Fitting a minibinder to a response regulator receiver protein

This site on a response regulator receiver protein from Pseudomonadota poses a problem of mixed chemistry. Small hydrophobic side chains and serines line a helix, a neighbouring loop offers proline and phenylalanine, and acidic residues lie at either end. A binder has to cover the nonpolar surface while accommodating the polar groups in and around it. All structures and outcomes here are computed predictions, with no experimental confirmation.

The target sequence: MSQNPLISIIDDDEAVRVATESLVRSLGFGATTFASAEEFLNSARLQEISCVITDVNMPGMTGVELQSYLQAQGHNVPMIFITAFPEERTRQRVNAAGAIGFLSKPFDGGAMIQCIDKALGRDCEPTRH

The starting design, a 64-residue minibinder: SPPSPEVLEREFEYALKFMDGVFDKLKERLGMTEEEAEEFVREVYQYSDGFFDRLMEEFRRKKQ

Modelled complex:
């Protein structure tokens, strides 16, 4: 009855797209990639997407602008942000808007996996108390 | 078609940072043996001849 989660990956850097896609597939999930926010918006079926991993700084629509756009349209898909230029102001802005994570590139694999688990509701581990 | 050699080298940097977490996740959450996990991940990287073998060689070297 459950379907395989599908994760959308948005980055204008091909190496990042290919690497992140391979990571997601290596975790056993589906992945689709897009070179821009506009391509994503034109092609993606938002109701089928479990999580979006997006670059912050892209030509055209930025990742932060994409976050705002989707929320204005009533879509609250979990979002994980990646950036080569981490700024505290940007981190606070995306987090205040509900981002799952904000990671610097090249990102640590464990950190990204933890963000993906959180986005998919799979970060609940047995704890005492 | 496979990514260009230049893209593959940049991808290699990322993939090395991912492998510990990927194998841990596959073994811990999905119950795979180490051999099963390696074969599963190898299939993900089949798009480039030799890439996964080179990746695993470097990954194992760094673990020592």
């Amino acid at each position: 009855m459950s379907q395989n989660p599908l994760i959308s990956i948005i980055d204008d850097d091909e190496a990042v797209r290919v690497a992140t896609e391979s990571l997601v597939r290596s975790l056993g999930f589906g992945a689709t990639t897009f070179a821009s926010a506009e391509e994503f918006l034109n092609s993606a079926r938002l109701q089928e997407i479990s999580c979006v991993i997006t670059d912050v700084n892209m030509p055209g629509m930025t990742g932060v602008e994409l976050q705002s756009y989707l929320q204005a349209q009533g879509h609250n898909v979990p979002m994980i942000f990646i950036t080569a230029f981490p700024e505290e102001r940007t981190r606070q802005r995306v987090n205040a808007a509900g981002a799952i994570g904000f990671l610097s590139k090249p990102f640590d694999g464990g950190a990204m996996i933890q963000c993906i688990d959180k986005a998919l509701g799979r970060d609940c581990e047995p704890t005492r108390h | 078609s496979p990514p260009s050699p230049e893209v593959l080298e940049r991808e290699f940097e990322y993939a090395l940072k991912f492998m510990d977490g990927v194998f841990d996740k596959l073994k811990e959450r999905l119950g795979m043996t180490e051999e099963e996990a390696e074969e599963f991940v190898r299939e993900v990287y089949q798009y480039s001849d030799g890439f996964f073998d080179r990746l695993m060689e470097e990954f194992r070297r760094k673990k020592q």

The binder's first helix lays Tyr14 and Phe18 across the middle of the site, with salt bridges toward both ends. Its second helix runs beside target Ser22 and Ser26. Each candidate is made from the best design so far, the parent, and compared with it.

Think of the first edit, V41E, as a large downgrade to predicted binding. Val41, on the binder's second helix, rests against target Ser26, and with glutamate there the binder has no reliable placement. A longer, charged side chain is probably costly to bury in that spot.

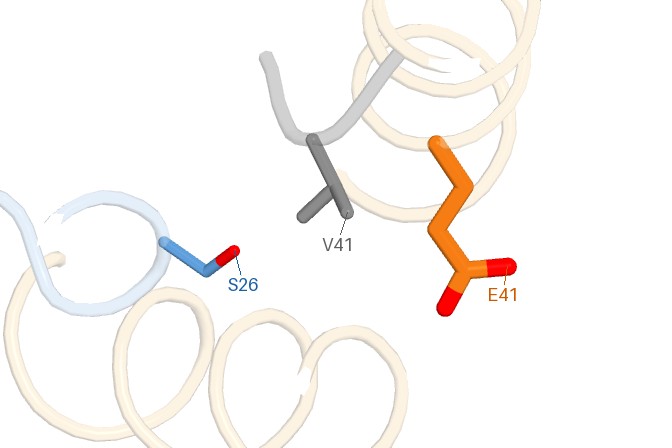
V41E laid onto the parent's pose near target Ser26, with the old side chain gray, the new one orange and target residues blue. These views use one predicted model apiece and draw its polar contacts as dashes; the discussion ignores those that don't recur across predictions.

With P3I and Y14L in place, the binder is predicted to fall far below the parent. Binder Pro3, in the N-terminal loop, only grazes target Glu14, whereas Tyr14 spans target Val16, Ala19, Pro106 and Phe107. The candidate finds no convincing pose. Losing the broad aromatic ring seems the likelier cause, though the edits are not separated.

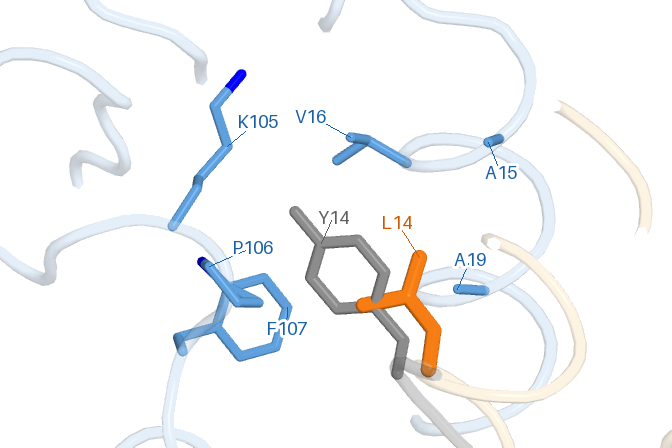
Y14L laid onto the parent's pose among target Val16, Ala19, Pro106 and Phe107.

Next come E11Q and Y45F, and the result is a far looser binder in the prediction. In the parent, Glu11 lies against target Val18 and Ala19 and hydrogen-bonds to Ser22, which binder Tyr45 also touches. Both edits look conservative, removing a charge and a hydroxyl, yet the docking becomes uncertain, and neither can be blamed alone.

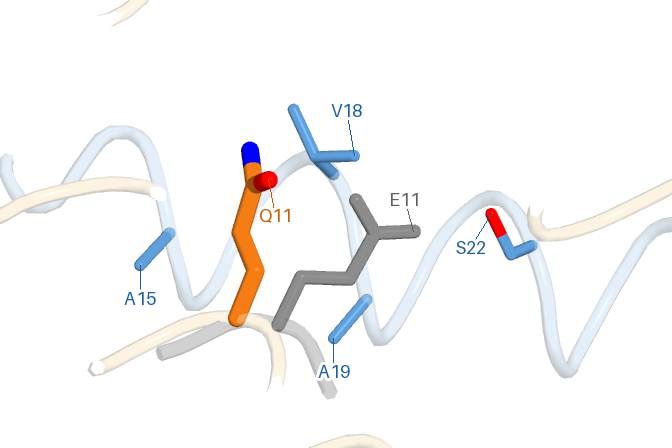
E11Q beside target Ala15, Val18, Ala19 and Ser22.

Think of R10M as a steep drop in predicted affinity. Arg10, on the binder's first helix, pairs with target Asp13 and leans on Ala15. Methionine cannot form that salt bridge, which may matter in this particular parent, but there is no trustworthy pose to check. The starting design remains the parent.

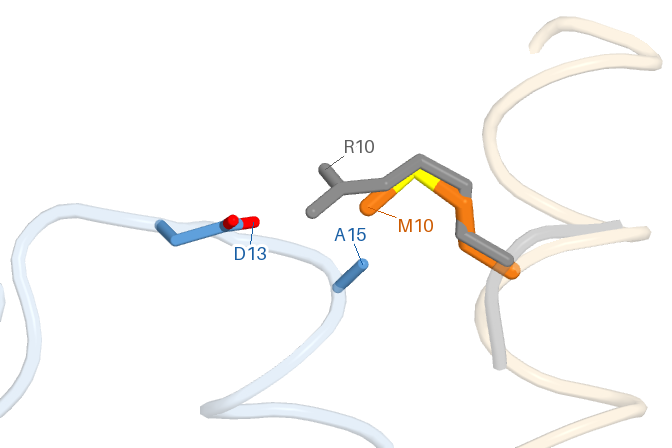
R10M laid onto the parent's pose near target Asp13 and Ala15.

With K25Y in place, the binder is predicted to outbind the parent. Lys25, late in the binder's first helix, touches target Leu27 and forms a salt bridge with Asp117. Tyrosine gives up the bridge and covers both Leu27 and Ile113, while binder Val41 loses contact with target Ser26. Burying this hydrophobic patch plausibly outweighs the ion pair, especially as binder Arg29 also serves target Asp117. The edit is carried forward.

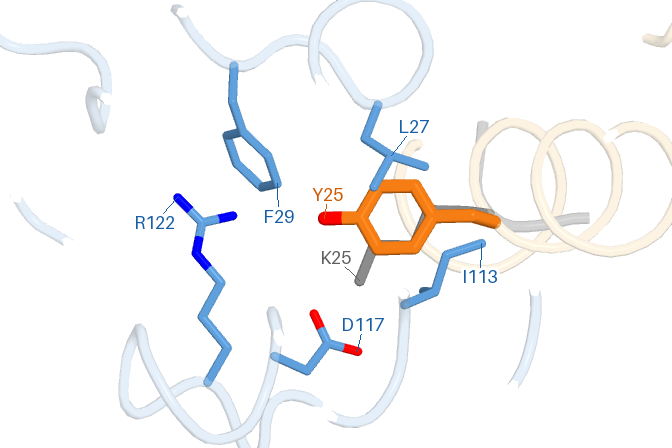
K25Y with target Leu27, Ile113 and Asp117.

The edit now under evaluation is P3L, and it gives a tighter modelled binder. Where proline only brushes target Glu14, leucine reaches Val18, probably extending the hydrophobic cover to the binder's loop. Binder Glu11 also gains a hydrogen bond to the backbone of target Ala19, while binder Val7 leaves target Glu14. This candidate becomes the parent.

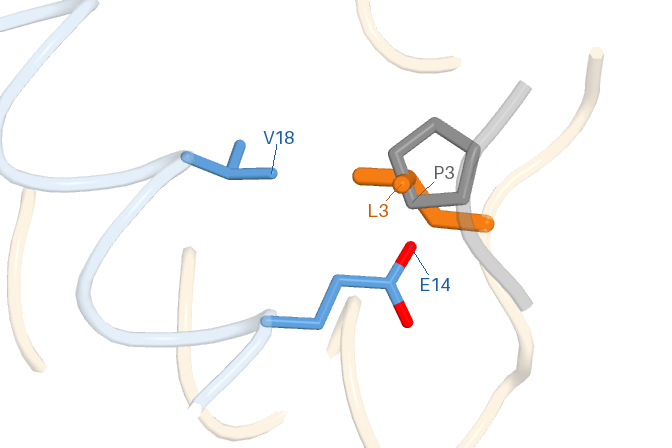
P3L beside target Glu14 and Val18.

Think of E11I with F40R as an upgrade to predicted binding. Binder Ile11 keeps target Ala15 and Val18, a nonpolar setting that should suit it, but gives up Ala19 and its hydrogen bond. On the second helix, Phe40's contacts with target Ser26 and Gly28 give way to a hydrogen bond from Arg40 to the Ser26 backbone. Elsewhere, binder Leu3 and Val7 gain target Glu14, binder Lys17 gains target Phe107, and binder Val22 eases off target Ser26. Either edit could account for the gain, and both are kept.

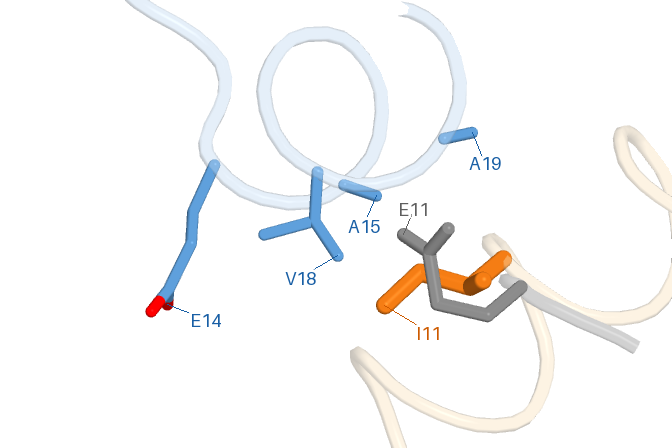
E11I among target Glu14, Ala15, Val18 and Ala19.

With R10K in place, the binder is expected to match the parent. Lysine preserves the positive charge, the salt bridge to target Asp13 and the contact with Ala15, so it apparently does the same job. Arginine stays.

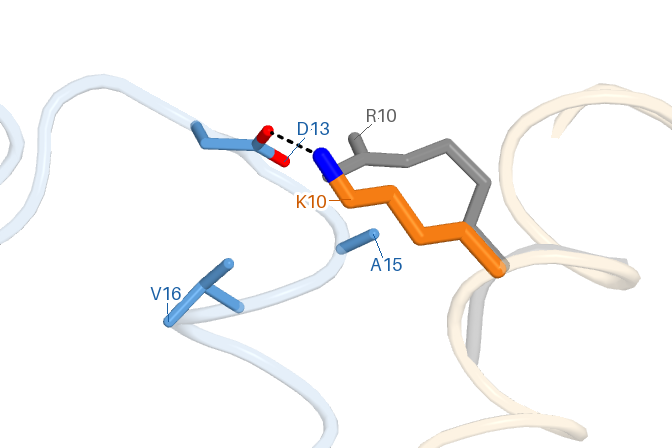
R10K near target Asp13, Ala15 and Val16.

Here the edit is R10S, and the candidate is computed to bind about as tightly as the parent. Serine loses the bridge to target Asp13 and scarcely reaches Ala15, and binder Leu3 slips off target Val18. The bridge therefore looks dispensable in this parent. Perhaps the edits adopted since R10M make it less important, but the contacts do not settle why the two results differ. The parent is unchanged.

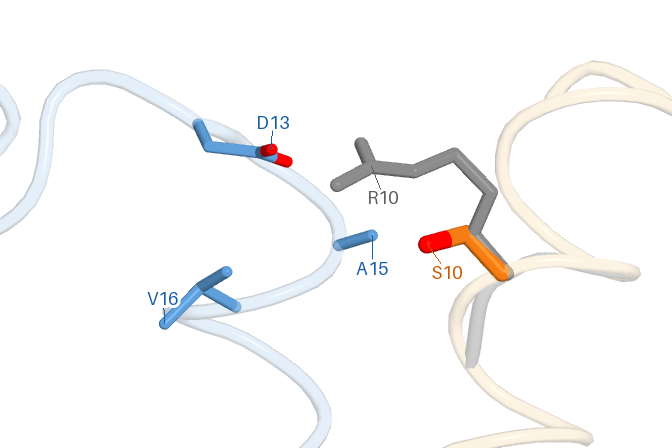
R10S near target Asp13, Ala15 and Val16.

Think of Y47F as neutral for predicted binding. Tyr47, in the loop after the binder's second helix, touches target Val18 and hydrogen-bonds to Ser22. Phenylalanine contacts both without the bond, suggesting that the hydroxyl adds little. Binder Val22 regains target Ser26, while binder Leu3 and Lys17 lose target Val18 and Phe107, respectively. The edit is not kept.

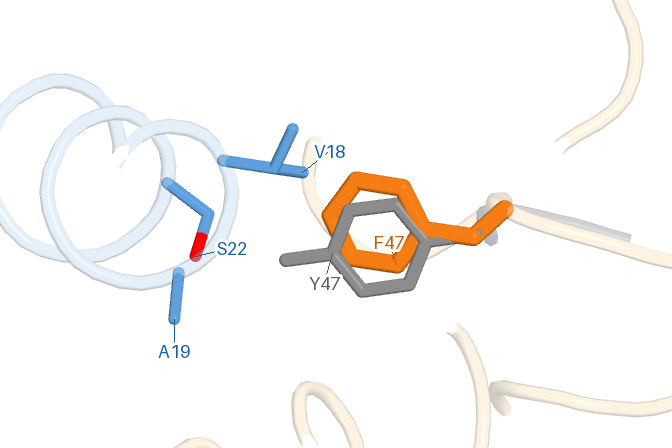
Y47F beside target Val18, Ala19 and Ser22.

With K17L in place, modelled binding stays about level. Lys17, on the binder's first helix, lies along target Pro106 and Phe107 and shares a backbone-to-backbone hydrogen bond with Gly109. Leucine loses Phe107 but keeps Pro106 and the bond, which involves no side-chain atoms and may explain the tolerance. Lysine is retained.

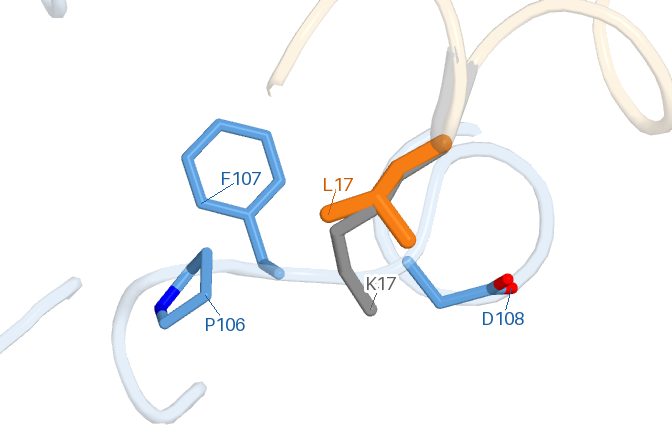
K17L against target Pro106, Phe107 and Asp108.

At the same position comes K17R, giving a binder predicted to be about as tight as the parent. Arginine likewise keeps target Pro106 and Gly109 and loses Phe107, but adds a salt bridge to Asp108. Surface ion pairs often just repay the cost of shedding water, which may be the case here. The parent stands.

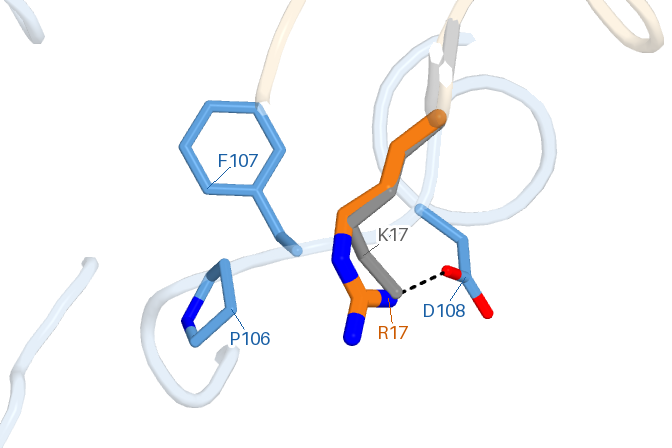
K17R against target Pro106, Phe107 and Asp108.

Think of L3Y as making little difference to computed affinity. Tyrosine meets target Glu14 and Val18 just as leucine does, so the larger ring finds no new partner. Leucine stays.

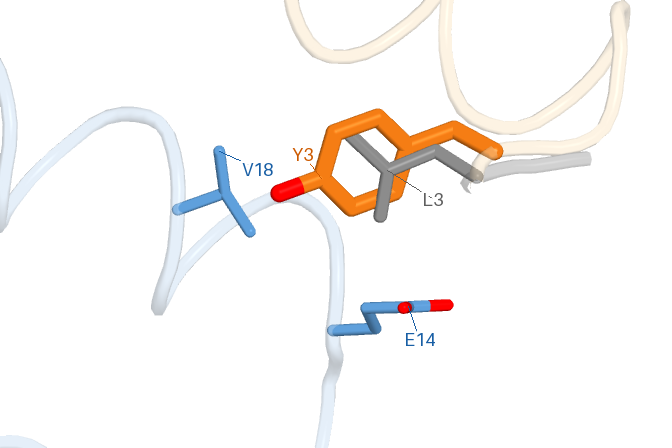
L3Y beside target Glu14 and Val18.

With L3D and F18H in place, the binder is predicted to roughly equal the parent. Binder Asp3 makes no lasting target contact, but its neighbour Pro2 takes over target Val18. Binder His18 keeps phenylalanine's contacts with target Ala19, Leu23, Phe107 and Gly109, and adds a hydrogen bond to the Phe107 backbone. The edits may each be harmless or may offset one another, and neither is adopted.

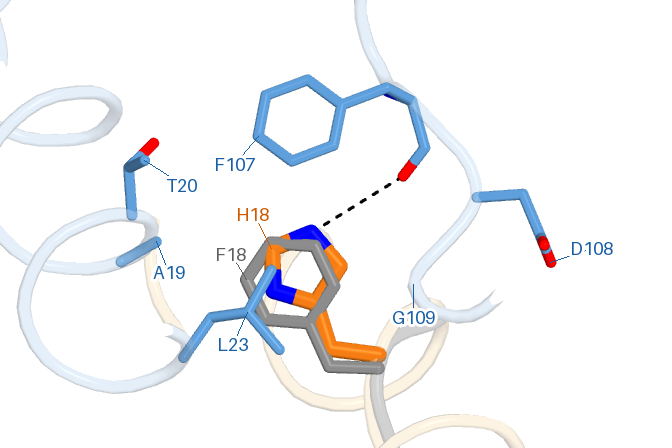
F18H among target Ala19, Leu23, Phe107 and Gly109.

This candidate combines K17R and V44I, and its expected affinity is close to the parent's. Binder Arg17 again trades target Phe107 for a bridge to Asp108. On the second helix, Ile44 touches target Ser22, Arg25 and Ser26, as valine does. That Ser26 also gains a contact from binder Val22 and a hydrogen bond from binder Tyr45, without evident benefit. Both edits are left behind.

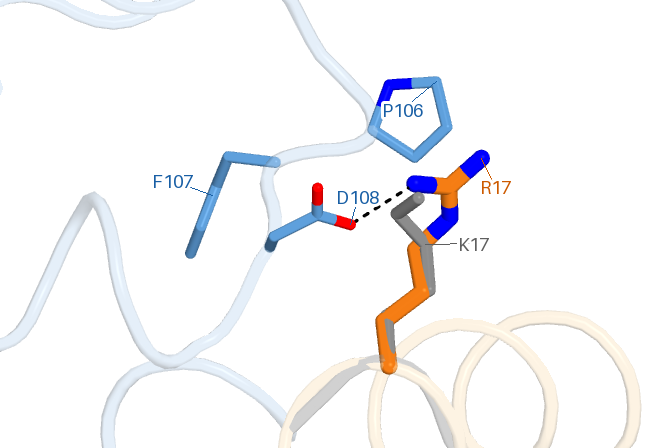
K17R in the double edit, with target Pro106, Phe107 and Asp108.

Think of V22F as a severe downgrade to predicted binding. Val22, on the binder's first helix, only skims target Leu23, Ser26 and Ile113. Phenylalanine presses against Ser26 and Leu27, while binder Lys17 loses target Phe107. The added contacts alone do not explain the drop, though a bulky ring might keep the helix from seating well. Valine is retained.

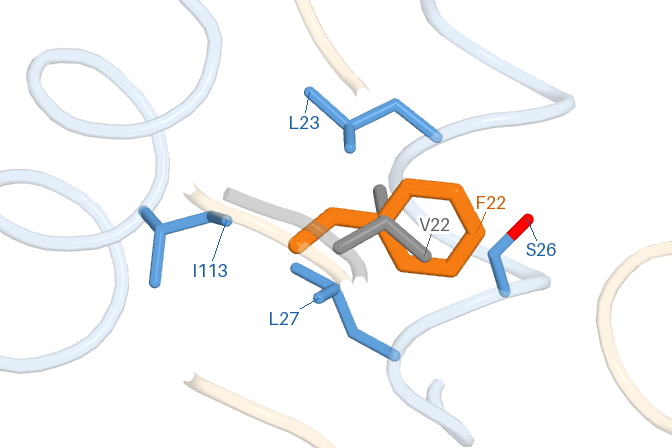
V22F among target Leu23, Ser26, Leu27 and Ile113.

With V7A and R40K in place, the binder appears to match the parent in the prediction. Early in the first helix, alanine hardly reaches target Glu14 and Ala15, both of which valine contacts. Binder Lys40 loses arginine's hydrogen bond and only grazes target Ser26. Neither interaction seems essential here, and the parent is kept.

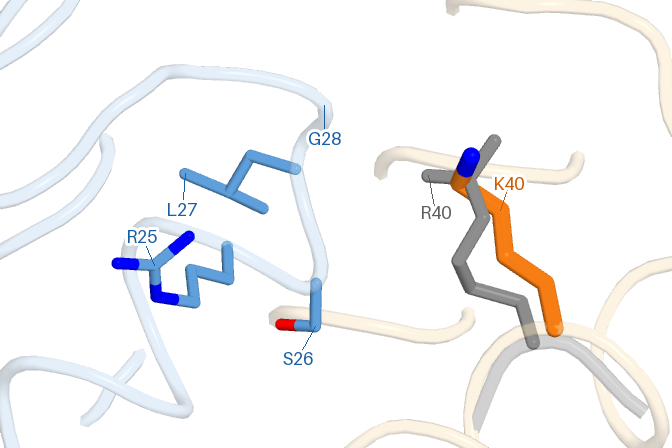
R40K near target Arg25, Ser26, Leu27 and Gly28.

The best design of the series carries P3L, E11I, K25Y and F40R. It has a confidently modelled interface and is predicted to bind far better than the start.

Its sequence: SPLSPEVLERIFEYALKFMDGVFDYLKERLGMTEEEAEERVREVYQYSDGFFDRLMEEFRRKKQ

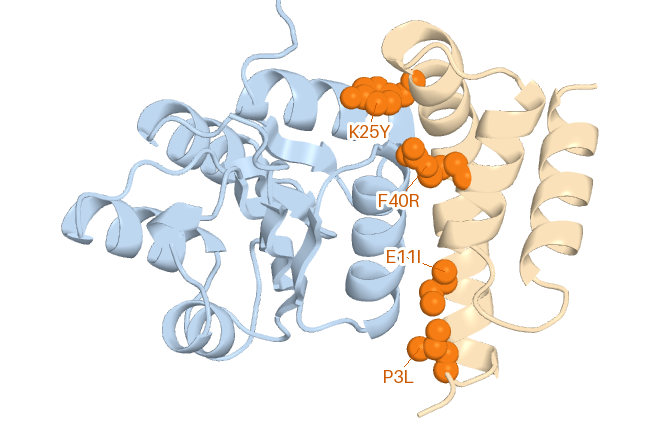
The final complex, with the target pale blue, the binder pale orange and the side chains changed by P3L, E11I, K25Y and F40R as orange spheres.

The predictions favor a largely hydrophobic stripe along the binder's first helix. At its centre, Tyr14 and Phe18 span the surface from target Ala19 to Phe107, although neither is tested alone, and histidine at 18 is tolerated alongside L3D. The clearest gains come at the ends, from tyrosine at binder position 25 over target Leu27 and Ile113, and from leucine at position 3 over target Val18, where tyrosine does about as well. Binder Ile11 and Arg40 are favored as a pair, and Val44, Tyr45 and an aromatic ring at 47 cover the area around target Ser22.

Salt bridges seem to count for less. Binder Arg29 keeps its bridge to target Asp117 but is never varied, while in the best design position 10 accepts lysine or serine and position 17 accepts leucine or arginine. What the predictions disfavor is a bulky ring at binder position 22 and, at least in the starting design, glutamate at 41, methionine at 10, and the pairs P3I with Y14L and E11Q with Y45F.